# Shaping a nanobody against a bacterial MIP18 family-like protein

The starting design is a 120-residue nanobody that sits against loops and helices of its target, a bacterial MIP18 family-like domain-containing protein. Every structure and outcome here is computed, and none comes from a measurement.

Target: MDQNDPKADIIEALKQVYDPEIPVNIHDLGLIYDIDVDDGGKARILMTLTAPACPVAGILPGQVEQAAKAVEGISDAEVELVWDPPWSQERMSEEARLQLGLM

Starting nanobody: QVQLQESGGGLVQAGGSLRLSCAASGSTSGIFLMGWYRQAPGKEREFVAGILRGGPTLYADSVKGRFTISRDNDTVYLQMNSLKPEDTAVYYCAAGGANPSNPPDVTFYWGQGTQVTVSS

Structure prediction before any mutation:
């Protein structure tokens, strides 16, 4: 892992964060829409959920924030939950599809 | 353990419709996916449609727009419209369970299968 690439480091950290109902990490599930890191080390992460406004909606963004803040070089993290575009199965990686038995 | 019981297969003319159902019983709390796979003679089993615990539905490209999966509690249904001869197969209900002690571990449970035959 390139130690000077904080976006890539955030992605690796997010591969350790799992959806609470689906046994796939949120990166491979396709929940992360955008990651931006400014010159001061502040990260902004756009994400969604597989279904709108479920009981677990408030848990996952906090976990993403904490995972991003733990990355070396990141001073702060802001997570925004968005619903447009809505999540769809086409956003899953090949790894996710294999893990779920879809291939 | 999870037990799956399918019903609804049969013989139908091309262009026709069938509805499959699958009831799950047993230890269903770890099930994240319920759905349908099919296997034609001499071919590998392939995914058809599924529904995730949160509600999202998944479809193979070959059936999108023709098949609709739905769930009522521990029973899943597959409405198959505009059936084609290439849909002929044994359809298996399946449930994917996650091992909470080792999350990427997935165990699949299978029904006995129901024959769907689409005549041309």
């Amino acid at each position: 892992m390139d130690q000077n690439d904080p976006k890539a480091d955030i992605i690796e950290a997010l591969k350790q964060v799992y959806d609470p109902e689906i046994p796939v990490n949120i990166h491979d599930l396709g929940l992360i829409y955008d990651i931006d890191v400014d010159d001061g080390g502040k990260a902004r992460i756009l994400m969604t959920l597989t279904a709108p406004a479920c009981p677990v909606a408030g848990i996952l963004p906090g976990q993403v924030e904490q995972a991003a803040k733990a990355v070396e070089g990141i001073s702060d993290a802001e997570v925004e939950l968005v619903w447009d575009p809505p999540w769809s199965q086409e956003r899953m990686s090949e790894e996710a599809r294999l893990q779920l038995g879809l291939m | 353990q999870v037990q799956l019981q399918e019903s609804g297969g049969g013989l139908v003319q091309a262009g026709g419709s069938l509805r499959l159902s699958c009831a799950a019983s047993g230890s269903t709390s770890g099930i994240f996916l319920m759905g349908w796979y099919r296997q034609a003679p001499g071919k590998e089993r392939e995914f058809v449609a599924g529904i995730l615990r949160g509600g999202p539905t998944l479809y193979a490209d070959s059936v999108k727009g023709r098949f609709t999966i739905s769930r009522d509690n521990d029973t899943v249904y597959l409405q198959m419209n505009s059936l084609k001869p290439e849909d002929t197969a044994v359809y298996y209900c399946a449930a994917g369970g996650a091992n909470p002690s080792n999350p990427p571990d997935v165990t699949f449970y299978w029904g006995q299968g129901t024959q769907v035959t689409v005549s041309s």

Numbering runs sequentially along each chain, without an antibody scheme. The binder's F32 in CDR1 and A98 and V106 in CDR3 gather around target P23. In CDR2, L52 and P56 meet target W87, while R53 lies against target E21. Binder F47, L58 and F108 cover the target's L100 to L102 stretch. From the framework, Y37 hydrogen-bonds to the backbone of target G101, and K64 forms a salt bridge with target E90.

Each design is made from, and compared with, the best so far, called the parent.

## 1. L33R and P56I

Problem: In CDR1, binder L33 grazes target L100 and L102. In CDR2, P56 rests against target T50, A51 and W87. What happens with L33R and P56I together?

Solution: The pair is computed to be unfavorable, and the binder has no reliable placement. A charge near leucines or the loss of proline's rigid ring could each be responsible.

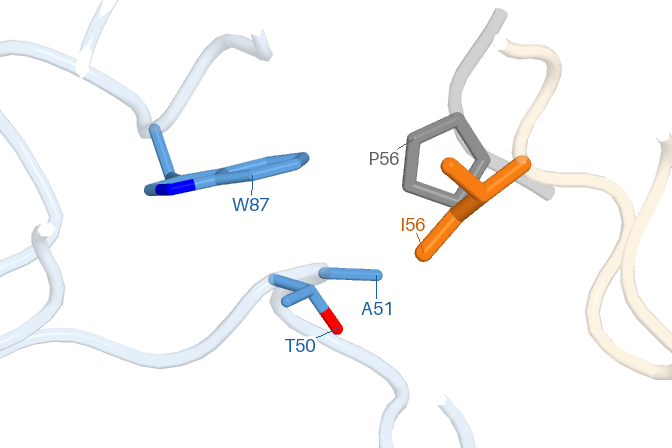
P56I is shown with the old side chain in gray, the new one in orange, and target T50, A51 and W87 in blue. Here and below, any dashes link polar atoms that lie close in one sampled model; the discussion ignores those that don't recur across predictions.

## 2. F32M

Problem: Binder F32 in CDR1 touches target P23 and L100. What does F32M, with its flexible nonpolar chain, do?

Solution: The modelled interaction gets weaker, and the new contacts are uncertain. A flat ring probably suits the target's proline better than a mobile chain does.

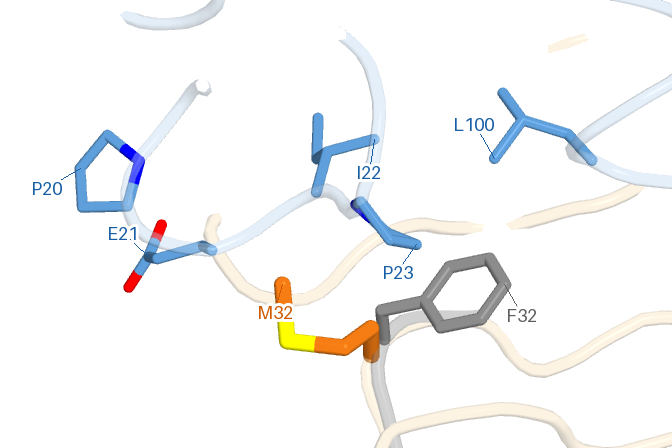
F32M is overlaid on the parent's pose, with target P20, E21, I22, P23 and L100.

## 3. P56I

Problem: How does P56I fare alone, where the binder's proline meets target T50, A51 and W87?

Solution: It is predicted to be damaging even without L33R, and no dependable pose emerges. Isoleucine is also nonpolar, so proline's compact shape or its restraint of CDR2 may be what matters.

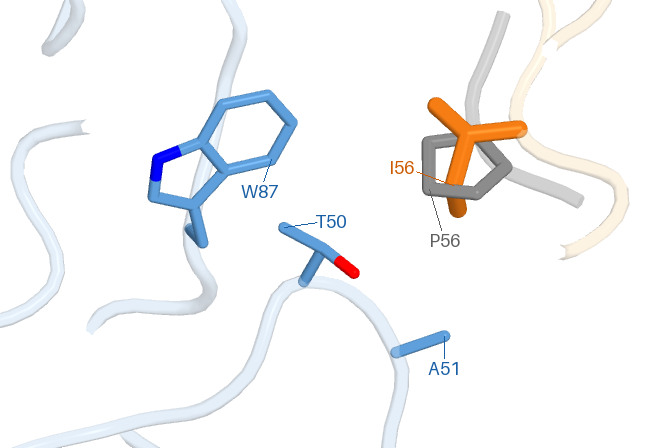
P56I appears beside target T50, A51 and W87.

## 4. A98W

Problem: Binder A98 in CDR3 sits against target P23. What follows when A98W puts a broad aromatic ring there?

Solution: The substitution is computed to be unfavorable, leaving the pose in doubt. Tryptophan often stacks well on proline, but binder F32 and V106 already flank this one, and room may be lacking.

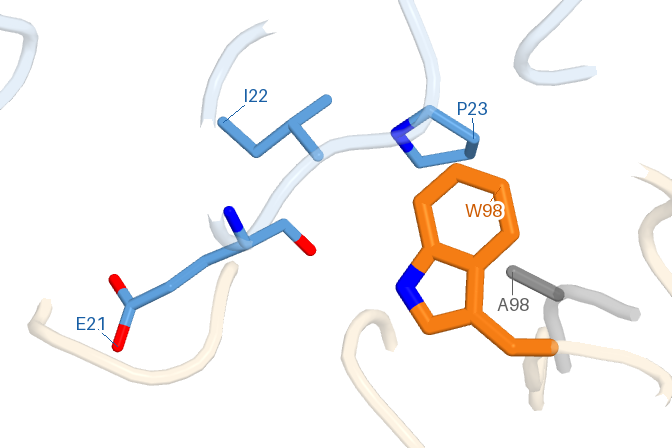
A98W is superimposed on the parent's pose near target E21, I22 and P23.

## 5. L52F

Problem: Binder L52 in CDR2 contacts target I22 and W87. How does the larger, aromatic side chain of L52F compare?

Solution: The modelled interaction gets stronger, and this design becomes the parent. F52 keeps target I22 and reaches L100, though contact with W87 drops away. The ring plausibly spans this hydrophobic patch better.

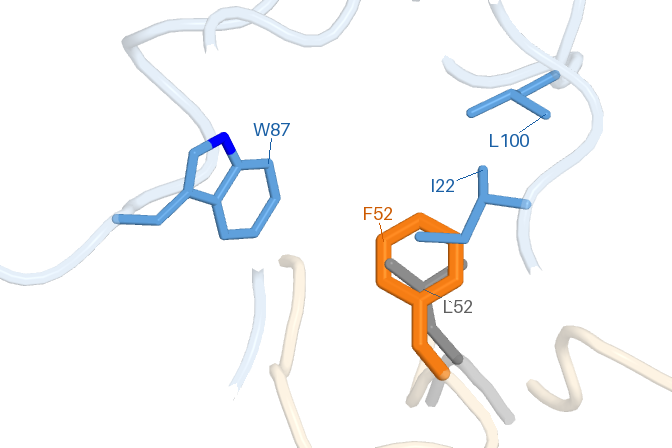
L52F is drawn with target I22, W87 and L100.

## 6. G54A

Problem: The backbone of binder G54 in CDR2 hydrogen-bonds to target E21. What does G54A do by adding a methyl group?

Solution: It is predicted to be advantageous and is carried forward. The hydrogen bond disappears, and A54 only brushes target E21 and A51. However, binder F32 gains target I22, and binder F52 recovers target W87. Alanine may favor a loop shape that seats both rings better.

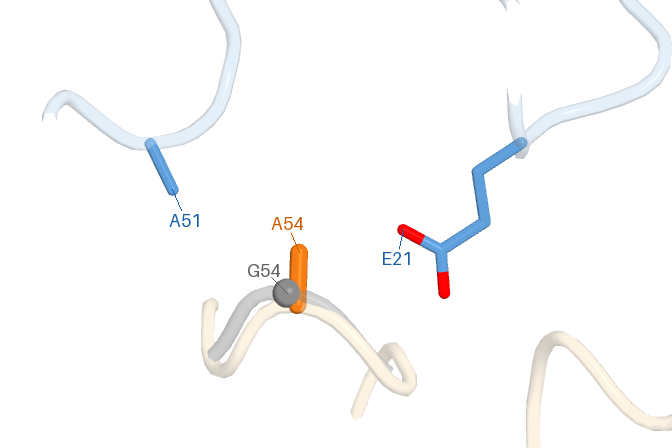
G54A is shown near target E21 and A51.

## 7. Y59K

Problem: Binder Y59 in CDR2 makes a backbone hydrogen bond to target Q89. Does Y59K change the picture?

Solution: Lysine is predicted to be tolerated, with no clear gain, so the parent keeps tyrosine. K59 makes the same bond, which likely explains why the side chain matters little.

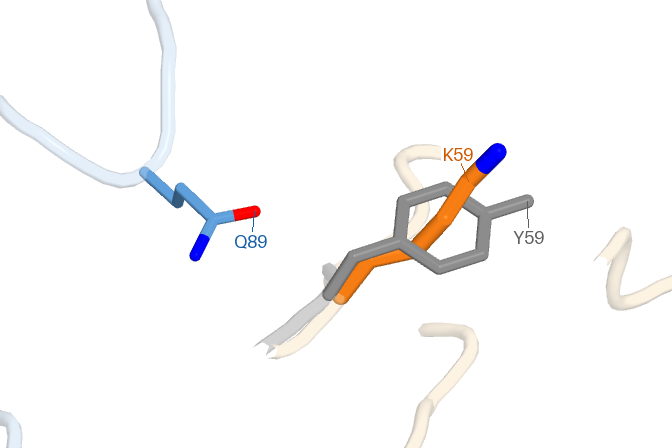
Y59K appears with target Q89.

## 8. L58R

Problem: Binder L58 in CDR2 lies against target Q89 and L102. How does L58R suit this partly polar neighborhood?

Solution: The modelled interaction gets much weaker, and the binder cannot be placed with confidence. Leucine probably covers nonpolar surface where arginine's charge would be costly to bury.

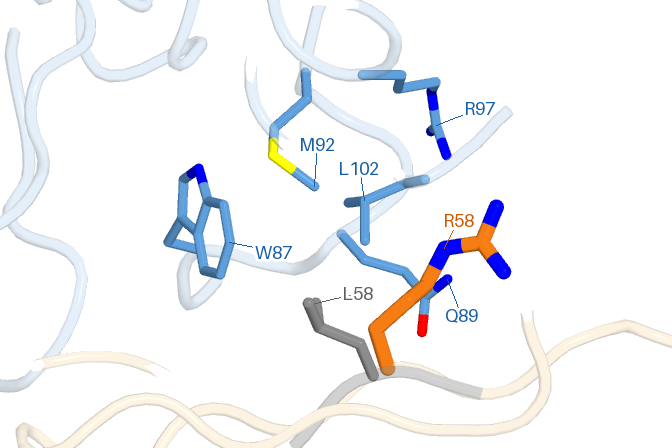
L58R is laid onto the parent's pose among target W87, Q89, M92, R97 and L102.

## 9. P56D

Problem: Binder P56 touches a hydroxyl-bearing residue, target T50, as well as A51 and W87. What comes of introducing a carboxylate with P56D?

Solution: This is computed to be strongly unfavorable, with no trustworthy pose. Aspartate likely gives up proline's restraint while pushing charge against a largely nonpolar surface.

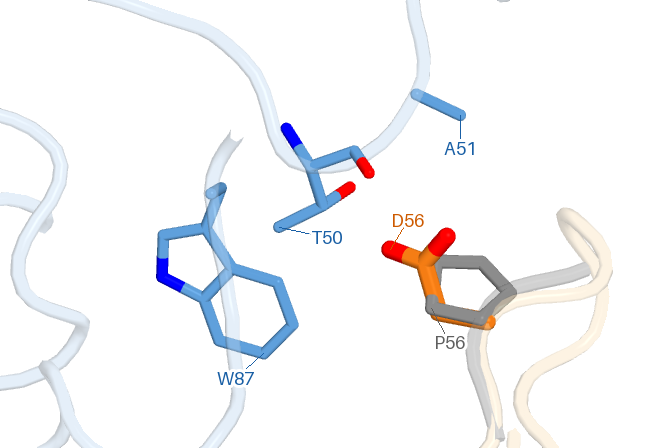
P56D is overlaid on the parent's pose beside target T50, A51 and W87.

## 10. P104I

Problem: Another binder proline, P104 in CDR3, leans on target Y18 and P23. What is the effect of P104I?

Solution: It is predicted to be severely damaging, and its contacts cannot be assigned. The branched side chain may crowd the target or reshape the loop.

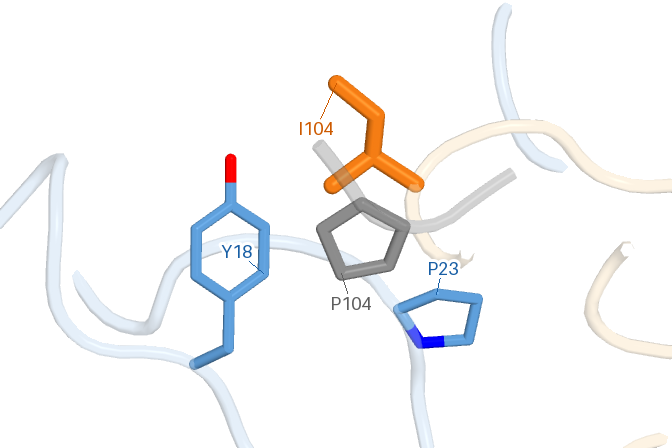
P104I is drawn with target Y18 and P23.

## 11. P104L

Problem: Leucine branches farther from the backbone than isoleucine. How does P104L do at the same contact with target Y18 and P23?

Solution: Again the modelled interaction gets far weaker than the parent's, and the pose is unresolved. Moving the branch is no remedy, suggesting a difficulty with bulk or loop shape.

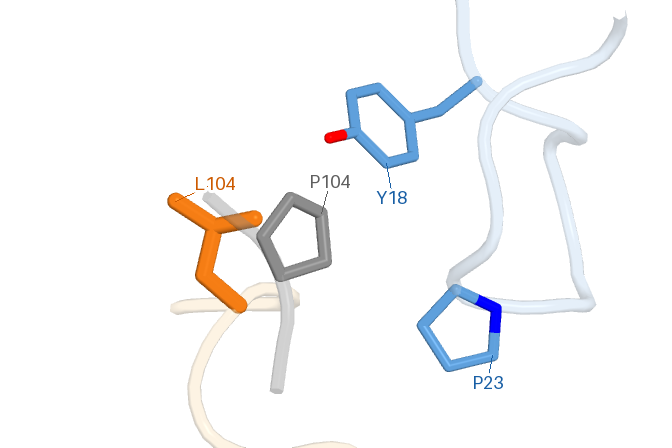
P104L is superimposed on the parent's pose near target Y18 and P23.

## 12. L33F and F52Y

Problem: Binder L33 lightly touches target L100, while binder F52 nestles against target I22, W87 and L100. What do L33F and F52Y do together?

Solution: They are computed to be highly unfavorable, giving no reliable arrangement. A buried tyrosine hydroxyl or crowding by the added ring could explain this, but neither substitution is tested alone.

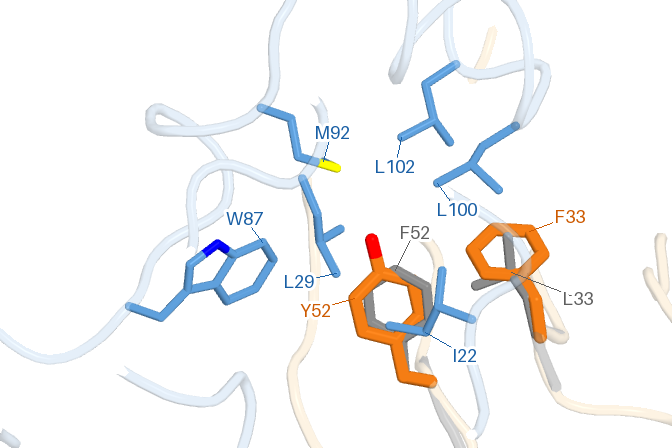
F52Y and L33F are laid onto the parent's pose with target I22, L29, W87, M92, L100 and L102.

## 13. F52I and P56L

Problem: Binder F52 and P56 share target W87, the first also meeting I22 and L100, the second T50 and A51. What if F52I and P56L replace both rings with branched chains?

Solution: The combination is predicted to be very damaging, and the placement is uncertain. The blame cannot be divided, but hydrophobicity alone seems insufficient in this part of CDR2.

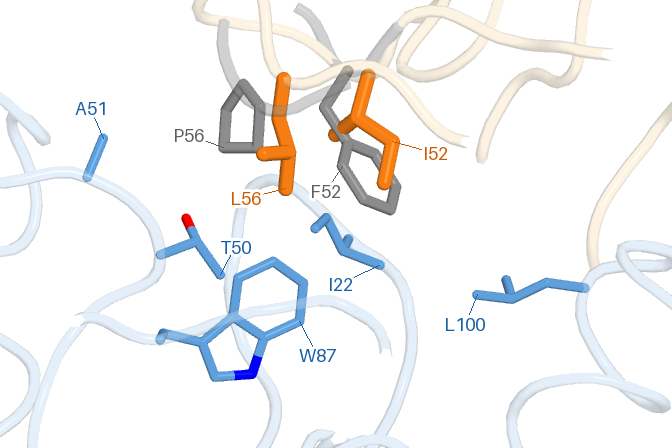
F52I and P56L appear with target I22, T50, A51, W87 and L100.

## 14. D105E

Problem: Binder D105 in CDR3 has no lasting contact with the target. Does lengthening it by one carbon, as D105E, matter?

Solution: The substitution is computed to be favorable and joins the parent. E105 makes no persistent contact either, so the contacts do not explain the gain.

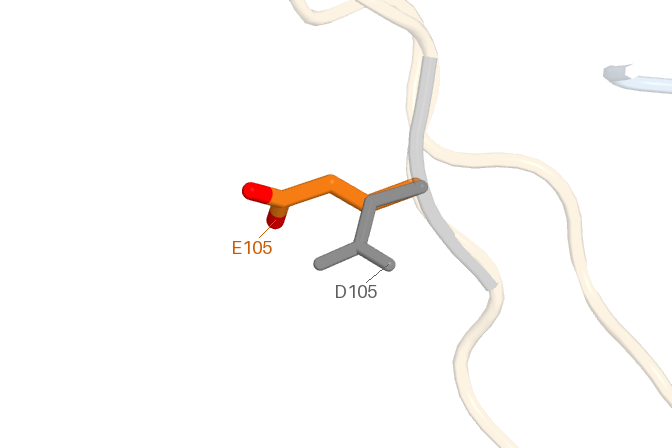
D105E is shown with no target residue near enough to draw.

## 15. M34R and P104G

Problem: Binder M34 in CDR1 does not consistently touch the target, whereas P104 rests on target Y18 and P23. What results from M34R with P104G?

Solution: The modelled interaction gets stronger, and both are kept. R34 forms no stable contact, G104 just skims target Y18, P23 and Q99, and binder F108 regains contact with target G101. Glycine may let CDR3 settle where bulkier replacements could not, although the credit could also belong to M34R.

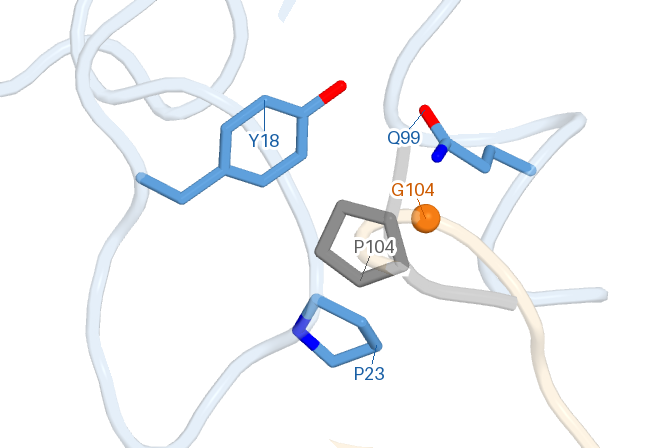
P104G is drawn beside target Y18, P23 and Q99.

## 16. I31V

Problem: Binder I31 in CDR1 lacks a regular partner on the target. What happens when I31V trims one carbon?

Solution: The modelled interaction is essentially unchanged, and the parent stays. V31 also makes no sustained contact, consistent with a position that contributes little directly.

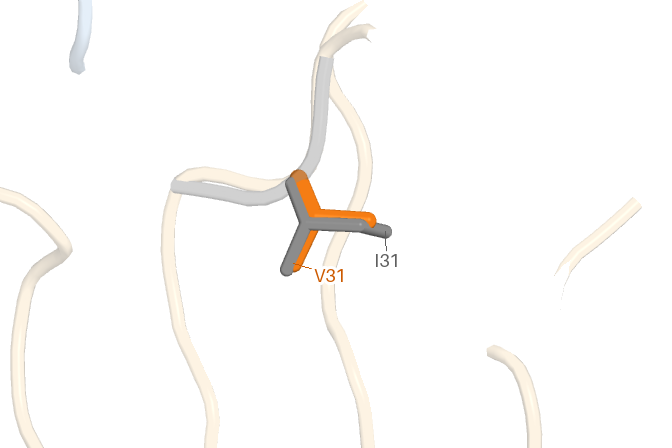
I31V appears with no target residue close enough to include.

## 17. F32L and Y59T

Problem: Binder F32 now contacts target I22, P23 and L100, and binder Y59 retains its backbone bond to target Q89. How do F32L and Y59T fare?

Solution: Together they are predicted to be severely damaging, with no credible pose. The earlier F32M and Y59K results point toward the lost phenylalanine ring, though threonine could also disturb the backbone.

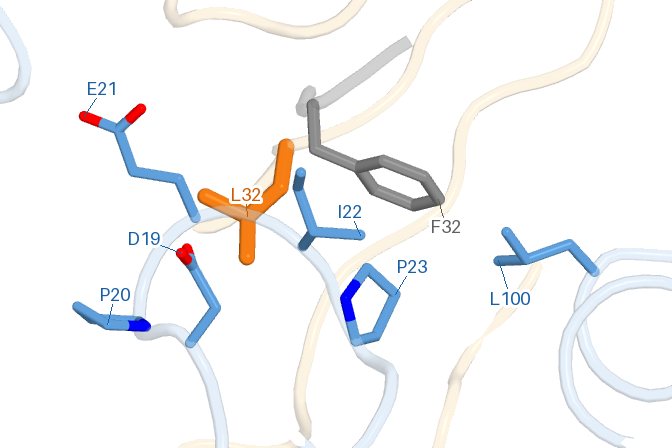
F32L is shown with target D19, P20, E21, I22, P23 and L100.

## 18. L58Y

Problem: Binder L58 now fits against target W87, Q89 and L102. What does L58Y, larger but uncharged, do there?

Solution: It is computed to be strongly unfavorable, and the new contacts are unclear. Since arginine also fares badly, the site may be too snug for longer side chains with polar tips.

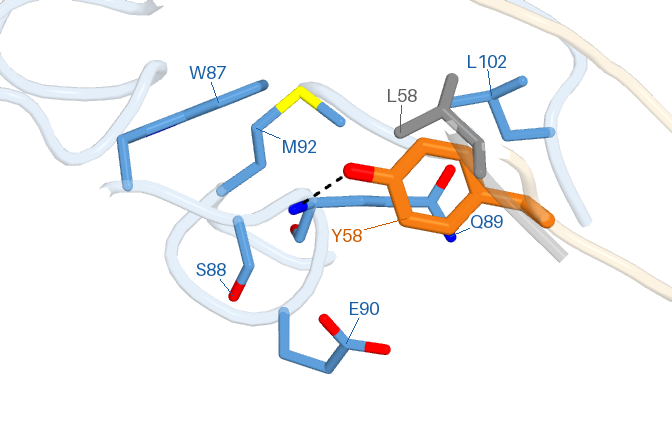
L58Y is drawn among target W87, S88, Q89, E90, M92 and L102.

## What the target wants from a binder

The best design overall is design 15, which carries M34R, L52F, G54A, P104G and D105E. Its modelled interaction is far stronger than the starting design's, and its interface is predicted with confidence.

Final nanobody: QVQLQESGGGLVQAGGSLRLSCAASGSTSGIFLRGWYRQAPGKEREFVAGIFRAGPTLYADSVKGRFTISRDNDTVYLQMNSLKPEDTAVYYCAAGGANPSNPGEVTFYWGQGTQVTVSS

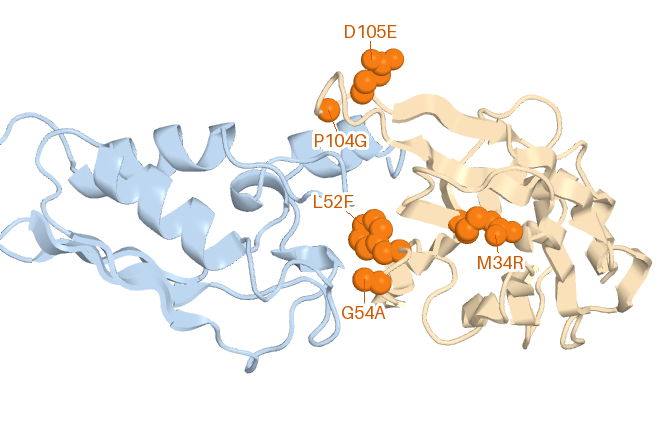
The final complex shows the target in pale blue and the binder in pale orange, with side chains that differ from the start as orange spheres.

The predictions favor a closely fitted nonpolar core. It has phenylalanine at binder position 32, over target I22, P23 and L100, and at binder position 52, over target I22, W87 and L100. Beside these, compact binder P56 meets target T50, A51 and W87, and binder L58 meets target W87, Q89 and L102. In CDR3, a small side chain is preferred at 98. Position 104 accommodates proline, or glycine when accompanied by M34R.

Other contacts in the final model are never tested by substitution. Binder F47, P103 and F108 cover target L102, Y18 and L100, respectively. Binder Y37 hydrogen-bonds to the backbone of target G101, while binder R53 and K64 form salt bridges with target E21 and E90.

Around the core, the predictions favor alanine at binder position 54 and glutamate at 105, despite little or no direct contact, and they allow lysine at 59 and valine at 31. They argue against removing the ring at 32, replacing the proline at 56, putting a long charged or polar side chain at 58, or adding bulk at 98 or 104.